The target is a YigZ family protein from Wenyingzhuangia sp., possibly a single domain of it. Its site spans strands, loops and helices, and is approached here by a 78-residue minibinder.

Target sequence: MTKPQTESYMTINDSVEGIIYKEKGSKFIGYLFSVTTEDEVQLKLKEIYKKYKDARHCSYAYRLGSAGLVYRVNDDGEPSNTAGQPIYRQLLAFDVTEVLLIVIRYFGGVKLGVGGLIKSYKATAEQTLNKAVIVENKVEVDFTVGCSYEYTHKVMKLIRAHKLTIKSQEMHLDSQFILCAPVGVFKEVITAFKELRSVKVTF

Starting binder: DEEERVRELAFRALRRWLRRHISPPDADIRRALANAYVFEDGDHVYFIFTGFAVVVDRRRGEAYVRPTDAIARALRRQ

Modelled complex:
Amino acid sequence: MTKPQTESYMTINDSVEGIIYKEKGSKFIGYLFSVTTEDEVQLKLKEIYKKYKDARHCSYAYRLGSAGLVYRVNDDGEPSNTAGQPIYRQLLAFDVTEVLLIVIRYFGGVKLGVGGLIKSYKATAEQTLNKAVIVENKVEVDFTVGCSYEYTHKVMKLIRAHKLTIKSQEMHLDSQFILCAPVGVFKEVITAFKELRSVKVTF
Amino acid sequence: DEEERVRELAFRALRRWLRRHISPPDADIRRALANAYVFEDGDHVYFIFTGFAVVVDRRRGEAYVRPTDAIARALRRQ
Repeated sequence: MTKPQTESYMTINDSVEGIIYKEKGSKFIGYLFSVTTEDEVQLKLKEIYKKYKDARHCSYAYRLGSAGLVYRVNDDGEPSNTAGQPIYRQLLAFDVTEVLLIVIRYFGGVKLGVGGLIKSYKATAEQTLNKAVIVENKVEVDFTVGCSYEYTHKVMKLIRAHKLTIKSQEMHLDSQFILCAPVGVFKEVITAFKELRSVKVTF
Repeated sequence: DEEERVRELAFRALRRWLRRHISPPDADIRRALANAYVFEDGDHVYFIFTGFAVVVDRRRGEAYVRPTDAIARALRRQ
């Protein structure tokens, strides 16, 4: 069998907010956000903490990166592995990364037990994810092309031919381009630029 | 074999980089590298992920994680 190489990953573009699940008087509220860095995670958590200051718990899980290797679970005072882990397992089941799922809980006077907590956090996370529009994003690579001013037209021709994204450009005596290409065409694109003898490609 | 050596170097570098977080099981790290898009350029082998790459320098026998954003910022400073 040929060895597949990952060129895309599943994520969301739009947040899902305020998905309510109730169990034995307890109220669970689910939020799903698109995040790409841990700094963004902290910003979203701060917003939720401010909005829900009176909540008993704000448990969460997140996955970052195209392979989901950067992750965290947090029970926020719930018994160990009763909140963050069930949430995380739903992120795995739906196969999404670049996401943060937060479940806010208000205690309702009846103890749920460990099994009831796991069930409730799983159900809240699942219902939140069921409302999401899951999309495919491409794995992309940024690279740099430098050339003298007189060769800029050849670089621009290749950019247009390959429909590359220009992230930035500077046009002085030398031209510098920061470009972005999907991994699936990256080798082809790099080869094309390297064949322009007067062009420096940095990756 | 040389491919196995390259992948083991990449695995150790990625695992080391991930230690500042909850570390995934070794099997998950190995699976991610096995499935990653691989780009070779001279003595360098790149395992491509969103936002970073694992880079193996075959000549030096070294590997490290390189964030994509750092490359773009370095060019703007020139």

All structures and binding outcomes here come from computation, not measurement. Each trial makes replacements in the parent, the best design so far, and is compared with it. Residues are the binder's unless marked as the target's.

## Trial 1

Is the predicted effect of I22S/V38I on affinity positive, negative, or null?

Result: Positive, so this becomes the parent. In helix 1, Ile22 lay against target Tyr71 and Arg72. Ser22 meets target Val70 and Tyr71, and its hydroxyl hydrogen-bonds to the backbone of target Leu69, although Leu14 loses that residue. Position 38 only grazes target Gln5 either way. The new bond may explain the gain, but neither replacement is tested alone.

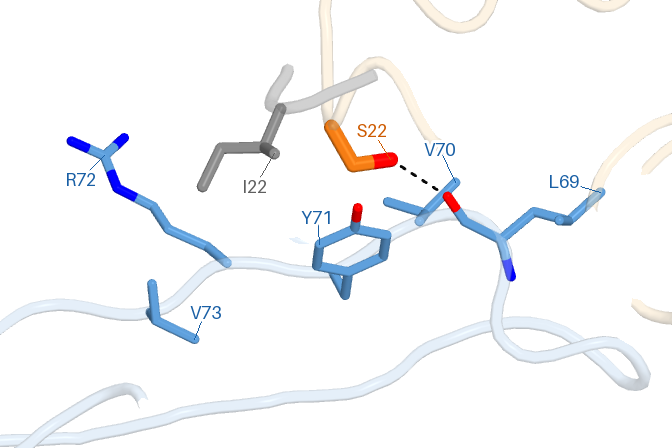
I22S near target Leu69, Val70 and Tyr71, with the old side chain gray, the new one orange and target residues blue. Only one of the repeated predictions is pictured each time, with dashes for its possible hydrogen bonds; only those that persist from model to model count as bonds in the text.

## Trial 2

How does D41Y/F49M/R66F affect predicted affinity for the target?

Result: Affinity decreases. Tyr41, in strand 1, trades aspartate's salt bridge with target Lys194 for a hydrogen bond and packing. Met49 only brushes target Ala67, where Phe49 rested, and Phe66 lacks arginine's hydrogen bond to the backbone of target Phe203. Any of these losses could matter.

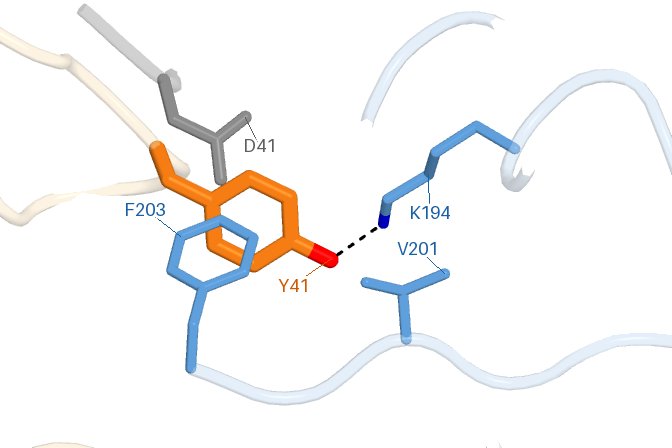
D41Y beside target Lys194 and Phe203.

## Trial 3

Does D28E/T50Y/T68I give a better, worse, or equivalent predicted binder?

Result: A far worse binder. Loop residue Tyr50 keeps threonine's contacts with target Tyr9 and Ser66 and adds target Glu98. Positions 28 and 68 keep their partners. The contacts do not explain the drop, though tyrosine may be too bulky here.

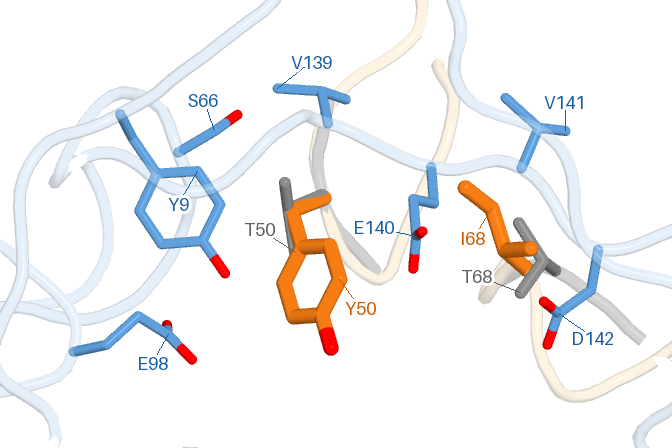
T50Y and T68I with target Tyr9, Ser66, Glu98 and Asp142.

## Trial 4

Could N35R/R73E give the binder a tighter predicted hold on the target?

Result: No, the hold stays similar. Position 35, in helix 2, bonds to target Thr6 through its own backbone, which arginine supplies as well as asparagine. Position 73 has no lasting target contact with either charge.

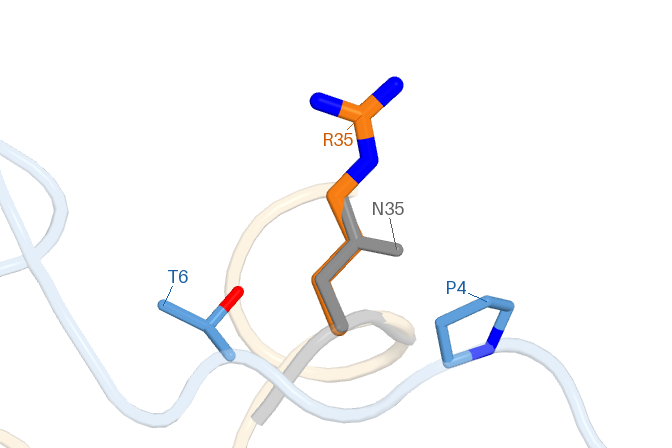
N35R near target Pro4 and Thr6.

## Trial 5

Is the computed effect of S22Y/N35P/I48T on affinity positive, negative, or null?

Result: Strongly negative. Tyr22 gives up serine's bond to target Leu69 and bonds to target Glu38, which His21 loses. In strand 2, the smaller, polar Thr48 keeps target Val141 but loses target Val183. Pro35 still bonds to target Thr6, though proline could strain its helix. The causes cannot be separated.

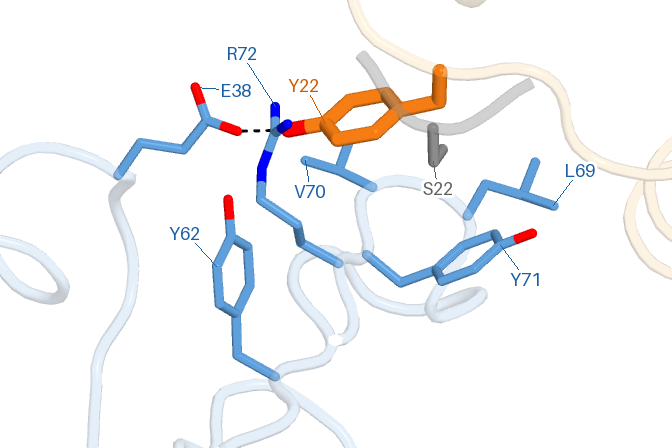
S22Y among target Glu38, Leu69, Val70 and Tyr71.

## Trial 6

What does L18V/L75D do to predicted affinity?

Result: No discernible effect. Val18, in helix 1, still rests on target Leu69, so a shorter hydrophobic side chain seems sufficient. Neither leucine nor aspartate at 75 makes steady target contact.

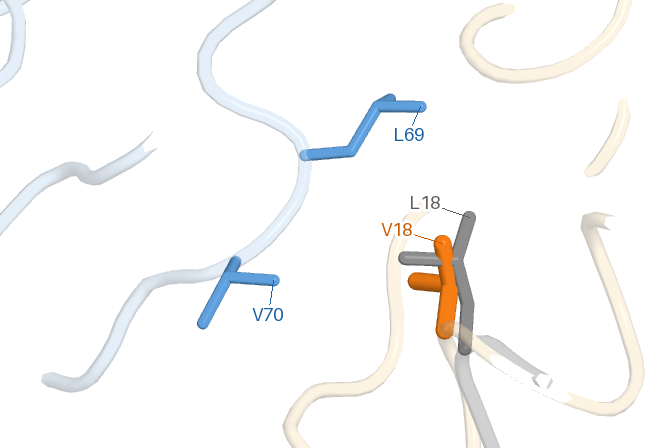
L18V beside target Leu69 and Val70.

## Trial 7

Is S22G/Y37L/D69Y modelled as a better, worse, or equivalent binder?

Result: A worse binder. Gly22 exchanges serine's bond and packing for backbone bonding with target Tyr71. Loop residue Leu37 still lies against target Gln5 and Val183 and adds target Phe186, but lacks tyrosine's hydrogen bond to the backbone of target Val183. Position 69 stays out of contact. Ile48 also loses target Val183 and Thr50 loses target Tyr9, suggesting a wider shift.

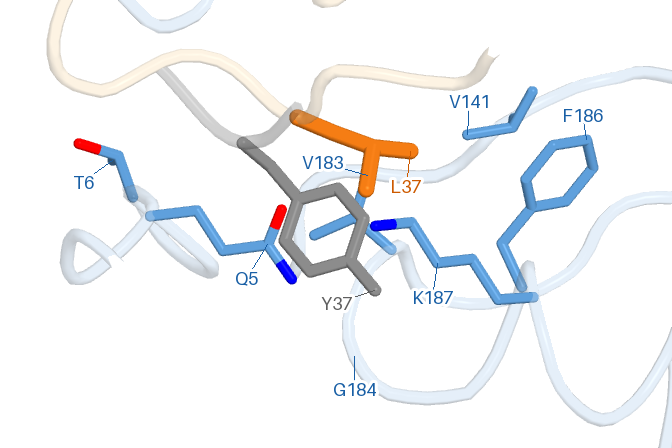
Y37L near target Gln5, Val183 and Phe186.

## Trial 8

Could N35F/Y37F tighten the predicted hold?

Result: No, the hold stays similar. Phe35 retains the backbone bonds to target Thr6 and adds packing on target Pro4. Phe37 loses the hydroxyl's bond but keeps target Gln5 and Val183 and reaches target Glu7. That bond appears dispensable, unless the added packing compensates.

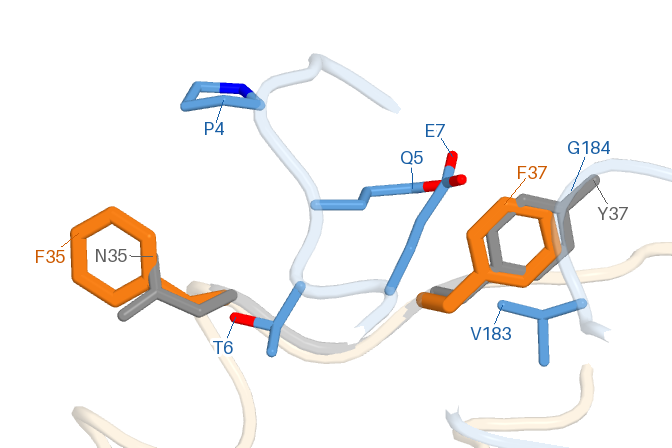
Y37F and N35F with target Pro4, Gln5, Thr6, Glu7 and Val183.

## Trial 9

Is the expected effect of I29E/Y37W on affinity positive, negative, or null?

Result: Strongly negative. Trp37 lacks tyrosine's hydrogen bond and spreads onto target Glu7 and Gly184. Glu29, in helix 2, loses isoleucine's faint touch on target Leu69, while Ser22 loses its bond and packing. The larger ring or the new charge may displace the binder.

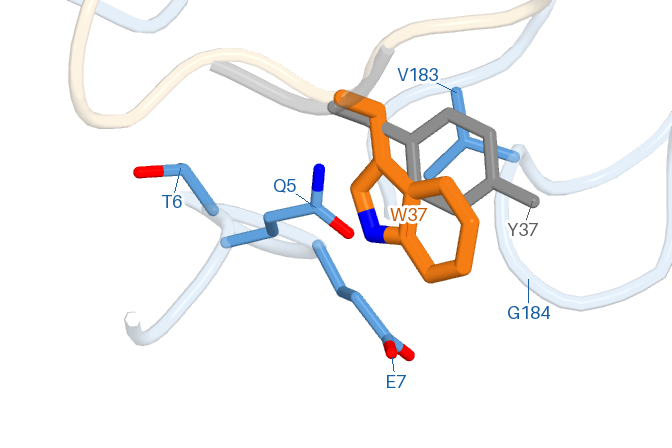
Y37W near target Gln5, Glu7, Val183 and Gly184.

## Trial 10

How does predicted affinity respond to S23I/F49L/A70V?

Result: Affinity decreases sharply. In the parent, Phe49 lies on target Ala67, Ser23 skims target Tyr71, and Ala70 has no steady partner. The variant cannot be placed reliably on the target, so its contacts offer no explanation.

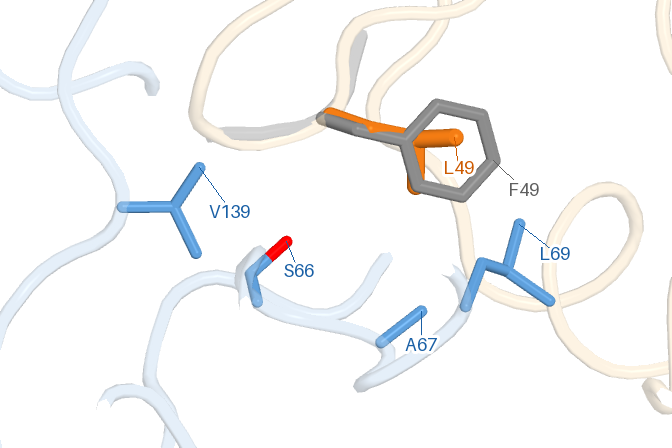
F49L with target Ser66, Ala67, Leu69 and Val139.

## Trial 11

Does N35V/I48V make the predicted binder better, worse, or equivalent?

Result: Equivalent. Val35 keeps a backbone pairing with target Thr6. Val48 preserves isoleucine's contacts with both target Val141 and Val183, unlike the similarly sized threonine, suggesting that this patch prefers a nonpolar partner.

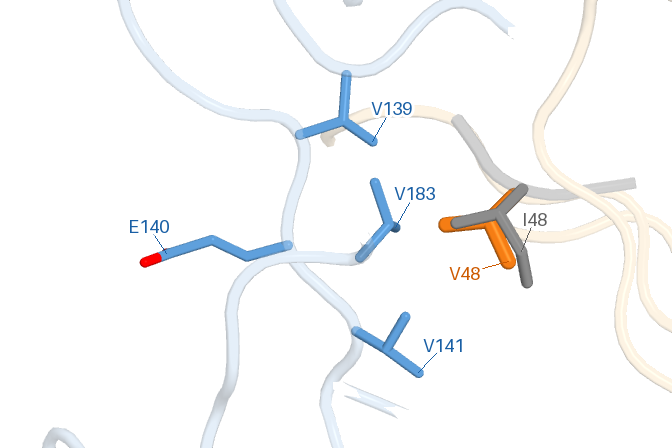
I48V beside target Val141 and Val183.

## Trial 12

Could R7G/F49M/R73L produce a tighter modelled hold?

Result: No, a looser hold. Positions 7 and 73 lack steady target contact before and after. Met49, in strand 2, again loses the ring's packing on target Ala67, and Pro24 loses target Tyr71. A flexible chain may fit less well than a flat ring, though Gly7 could also weaken helix 1.

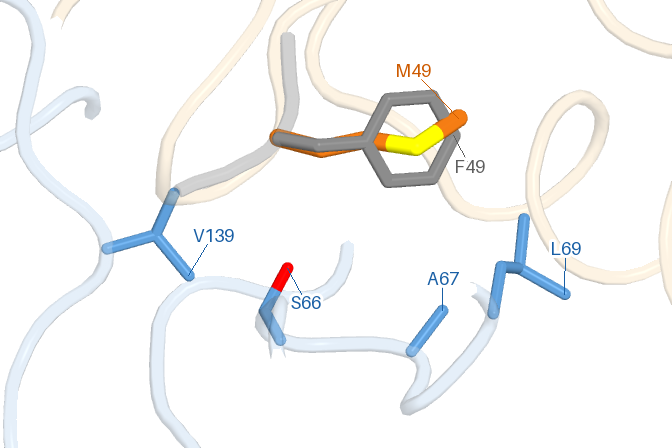
F49M near target Ser66, Ala67, Leu69 and Val139.

## Trial 13

Is the predicted effect of N35R/Y46L/A53T on affinity positive, negative, or null?

Result: Positive, so this becomes the parent. Arg35 keeps the backbone bonds to target Thr6. Leu46, in strand 2, lies against target Phe203 as tyrosine did, and position 53 stays out of contact. These contacts do not explain the gain. N35R made no clear difference alongside R73E, which hints at the other two replacements without establishing either.

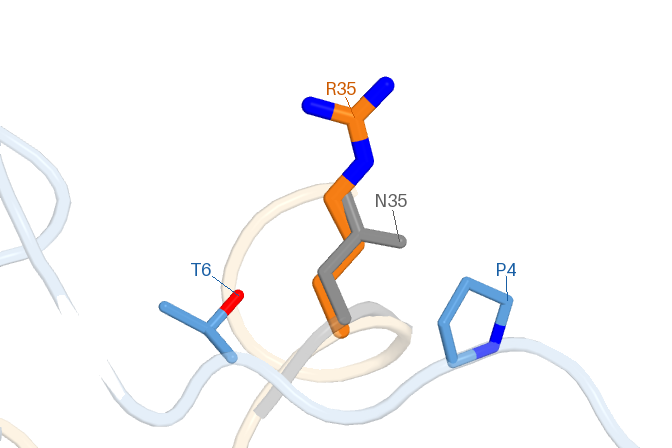
N35R beside target Pro4 and Thr6.

## Trial 14

What effect does P24V/V55I/I71M have on computed affinity?

Result: No discernible effect. Loop residue Val24 covers target Leu69 and Tyr71 as proline did, while Ile55 and Met71 only graze the target. Ser22, Ser23 and Thr50 gain hydrogen bonds, perhaps offset by His21 losing target Glu38 and Val70, and Thr50 losing target Tyr9.

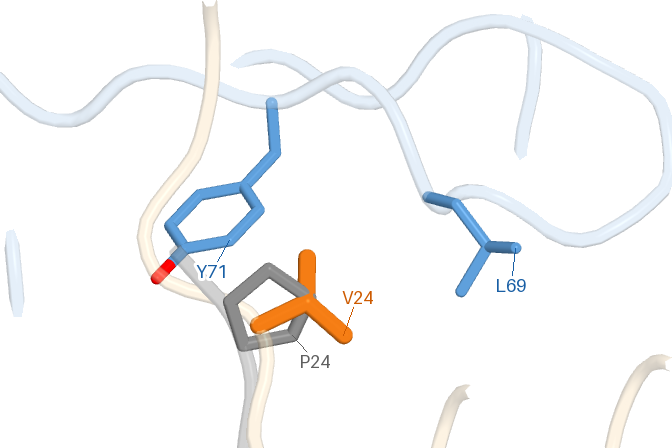
P24V beside target Leu69 and Tyr71.

## Trial 15

Is L14M/S23E/I38K predicted to be a better, worse, or equivalent binder?

Result: Equivalent. Position 38, in strand 1, bonds to target Gln5 through its backbone, so lysine can stand in for isoleucine. Positions 14 and 23 remain marginal contacts. Ala32 loses target Leu69 without an evident net cost.

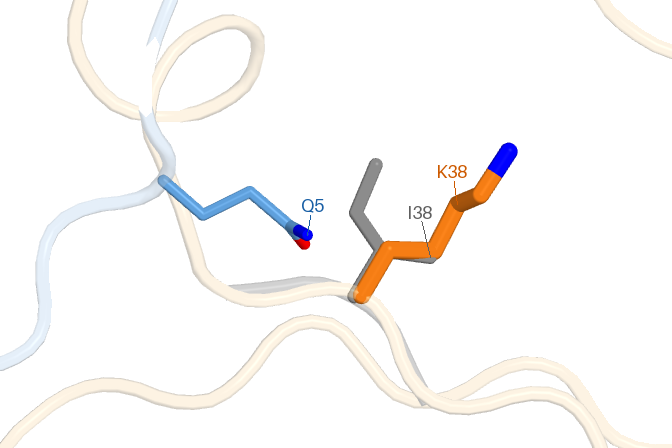
I38K beside target Gln5.

## Trial 16

Could A32S/A34V/F49K strengthen the predicted hold?

Result: No, a much looser hold. Ser32, in helix 2, only brushes target Leu69, where alanine packed, and Val34 loses a faint contact with target Lys3. Lys49 gives up the ring's packing on target Ala67, and Ile48 loses target Val183. Polar and charged groups probably suit this nonpolar surface poorly.

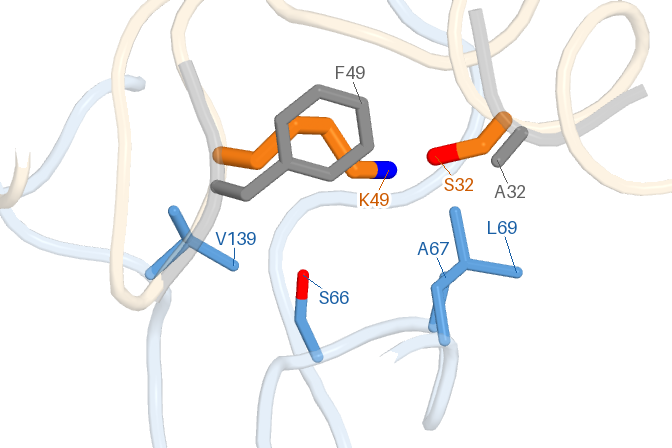
F49K and A32S with target Ser66, Ala67 and Leu69.

## Trial 17

Is the modelled effect of S23G/L75V on affinity positive, negative, or null?

Result: Null. Gly23 drops serine's slight contact with target Tyr71, while Ser22 gains a bond to that residue's backbone. In helix 3, Val75 scarcely reaches target Ile178, which Leu75 meets in this parent. Both contacts appear peripheral.

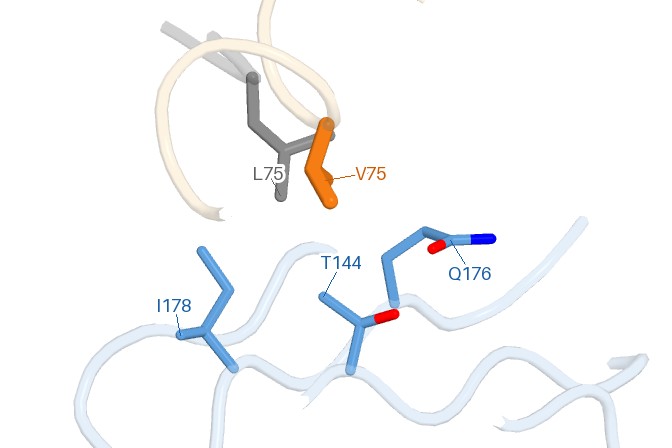
L75V near target Thr144, Gln176 and Ile178.

## Trial 18

How does L75V/Q78R affect expected affinity?

Result: No discernible effect. Here Val75 keeps leucine's packing on target Ile178, and terminal Arg78 brushes target Gln176, where glutamine had no steady contact. This edge seems to contribute little.

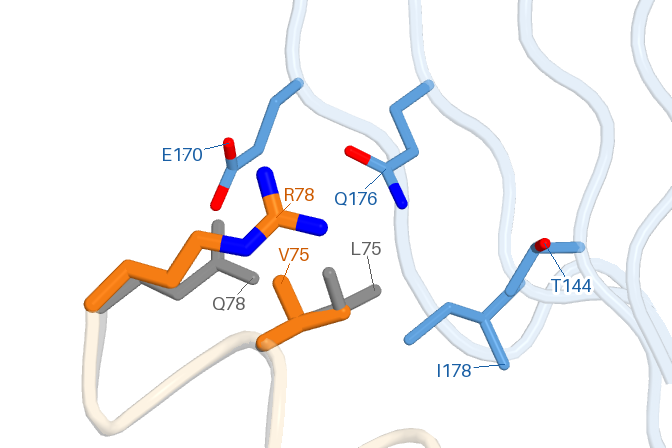
L75V and Q78R with target Gln176 and Ile178.

## What the predictions favor

The best design comes from trial 13. It carries I22S/N35R/V38I/Y46L/A53T and is predicted to bind better than the start, with a confidently modelled interface.

Final binder: DEEERVRELAFRALRRWLRRHSSPPDADIRRALARAYIFEDGDHVLFIFTGFTVVVDRRRGEAYVRPTDAIARALRRQ

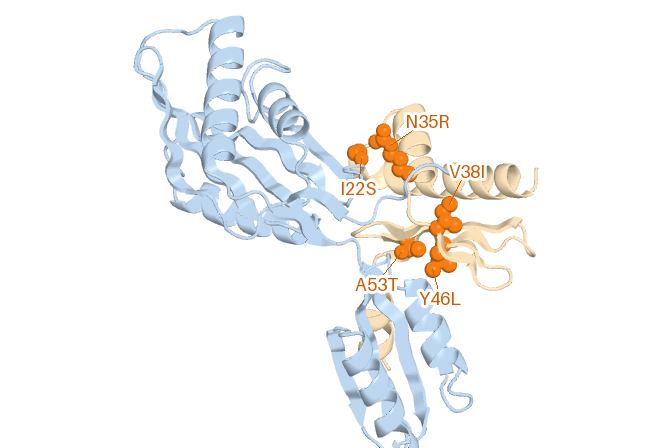
The final complex, with the target pale blue, the binder pale orange and side chains that differ from the start as orange spheres.

Because replacements come in groups, individual preferences are inferences. Around target Leu69 to Tyr71, the predictions favor serine at 22, bonded to the target backbone, surrounded by nonpolar packing from Trp17, Ala32, leucine or valine at 18, and proline or valine at 24.

Along the binder's strands and adjoining loops, they favor tyrosine or phenylalanine at 37 and isoleucine or valine at 48 against target Val183, Phe49 on target Ala67, and Thr50 by target Tyr9 and Ser66. Every design replacing Phe49 fares worse. The best design also retains Phe39 against target Phe186 and Ile190, Asp41 paired with target Lys194, and Leu46 and Arg66 at target Phe203. Positions 35 and 38 bond through their backbones and tolerate varied side chains.

The predictions discourage tyrosine or glycine at 22, tryptophan or leucine at 37, tyrosine at 50, and polar or charged replacements at 29, 32, 48 and 49.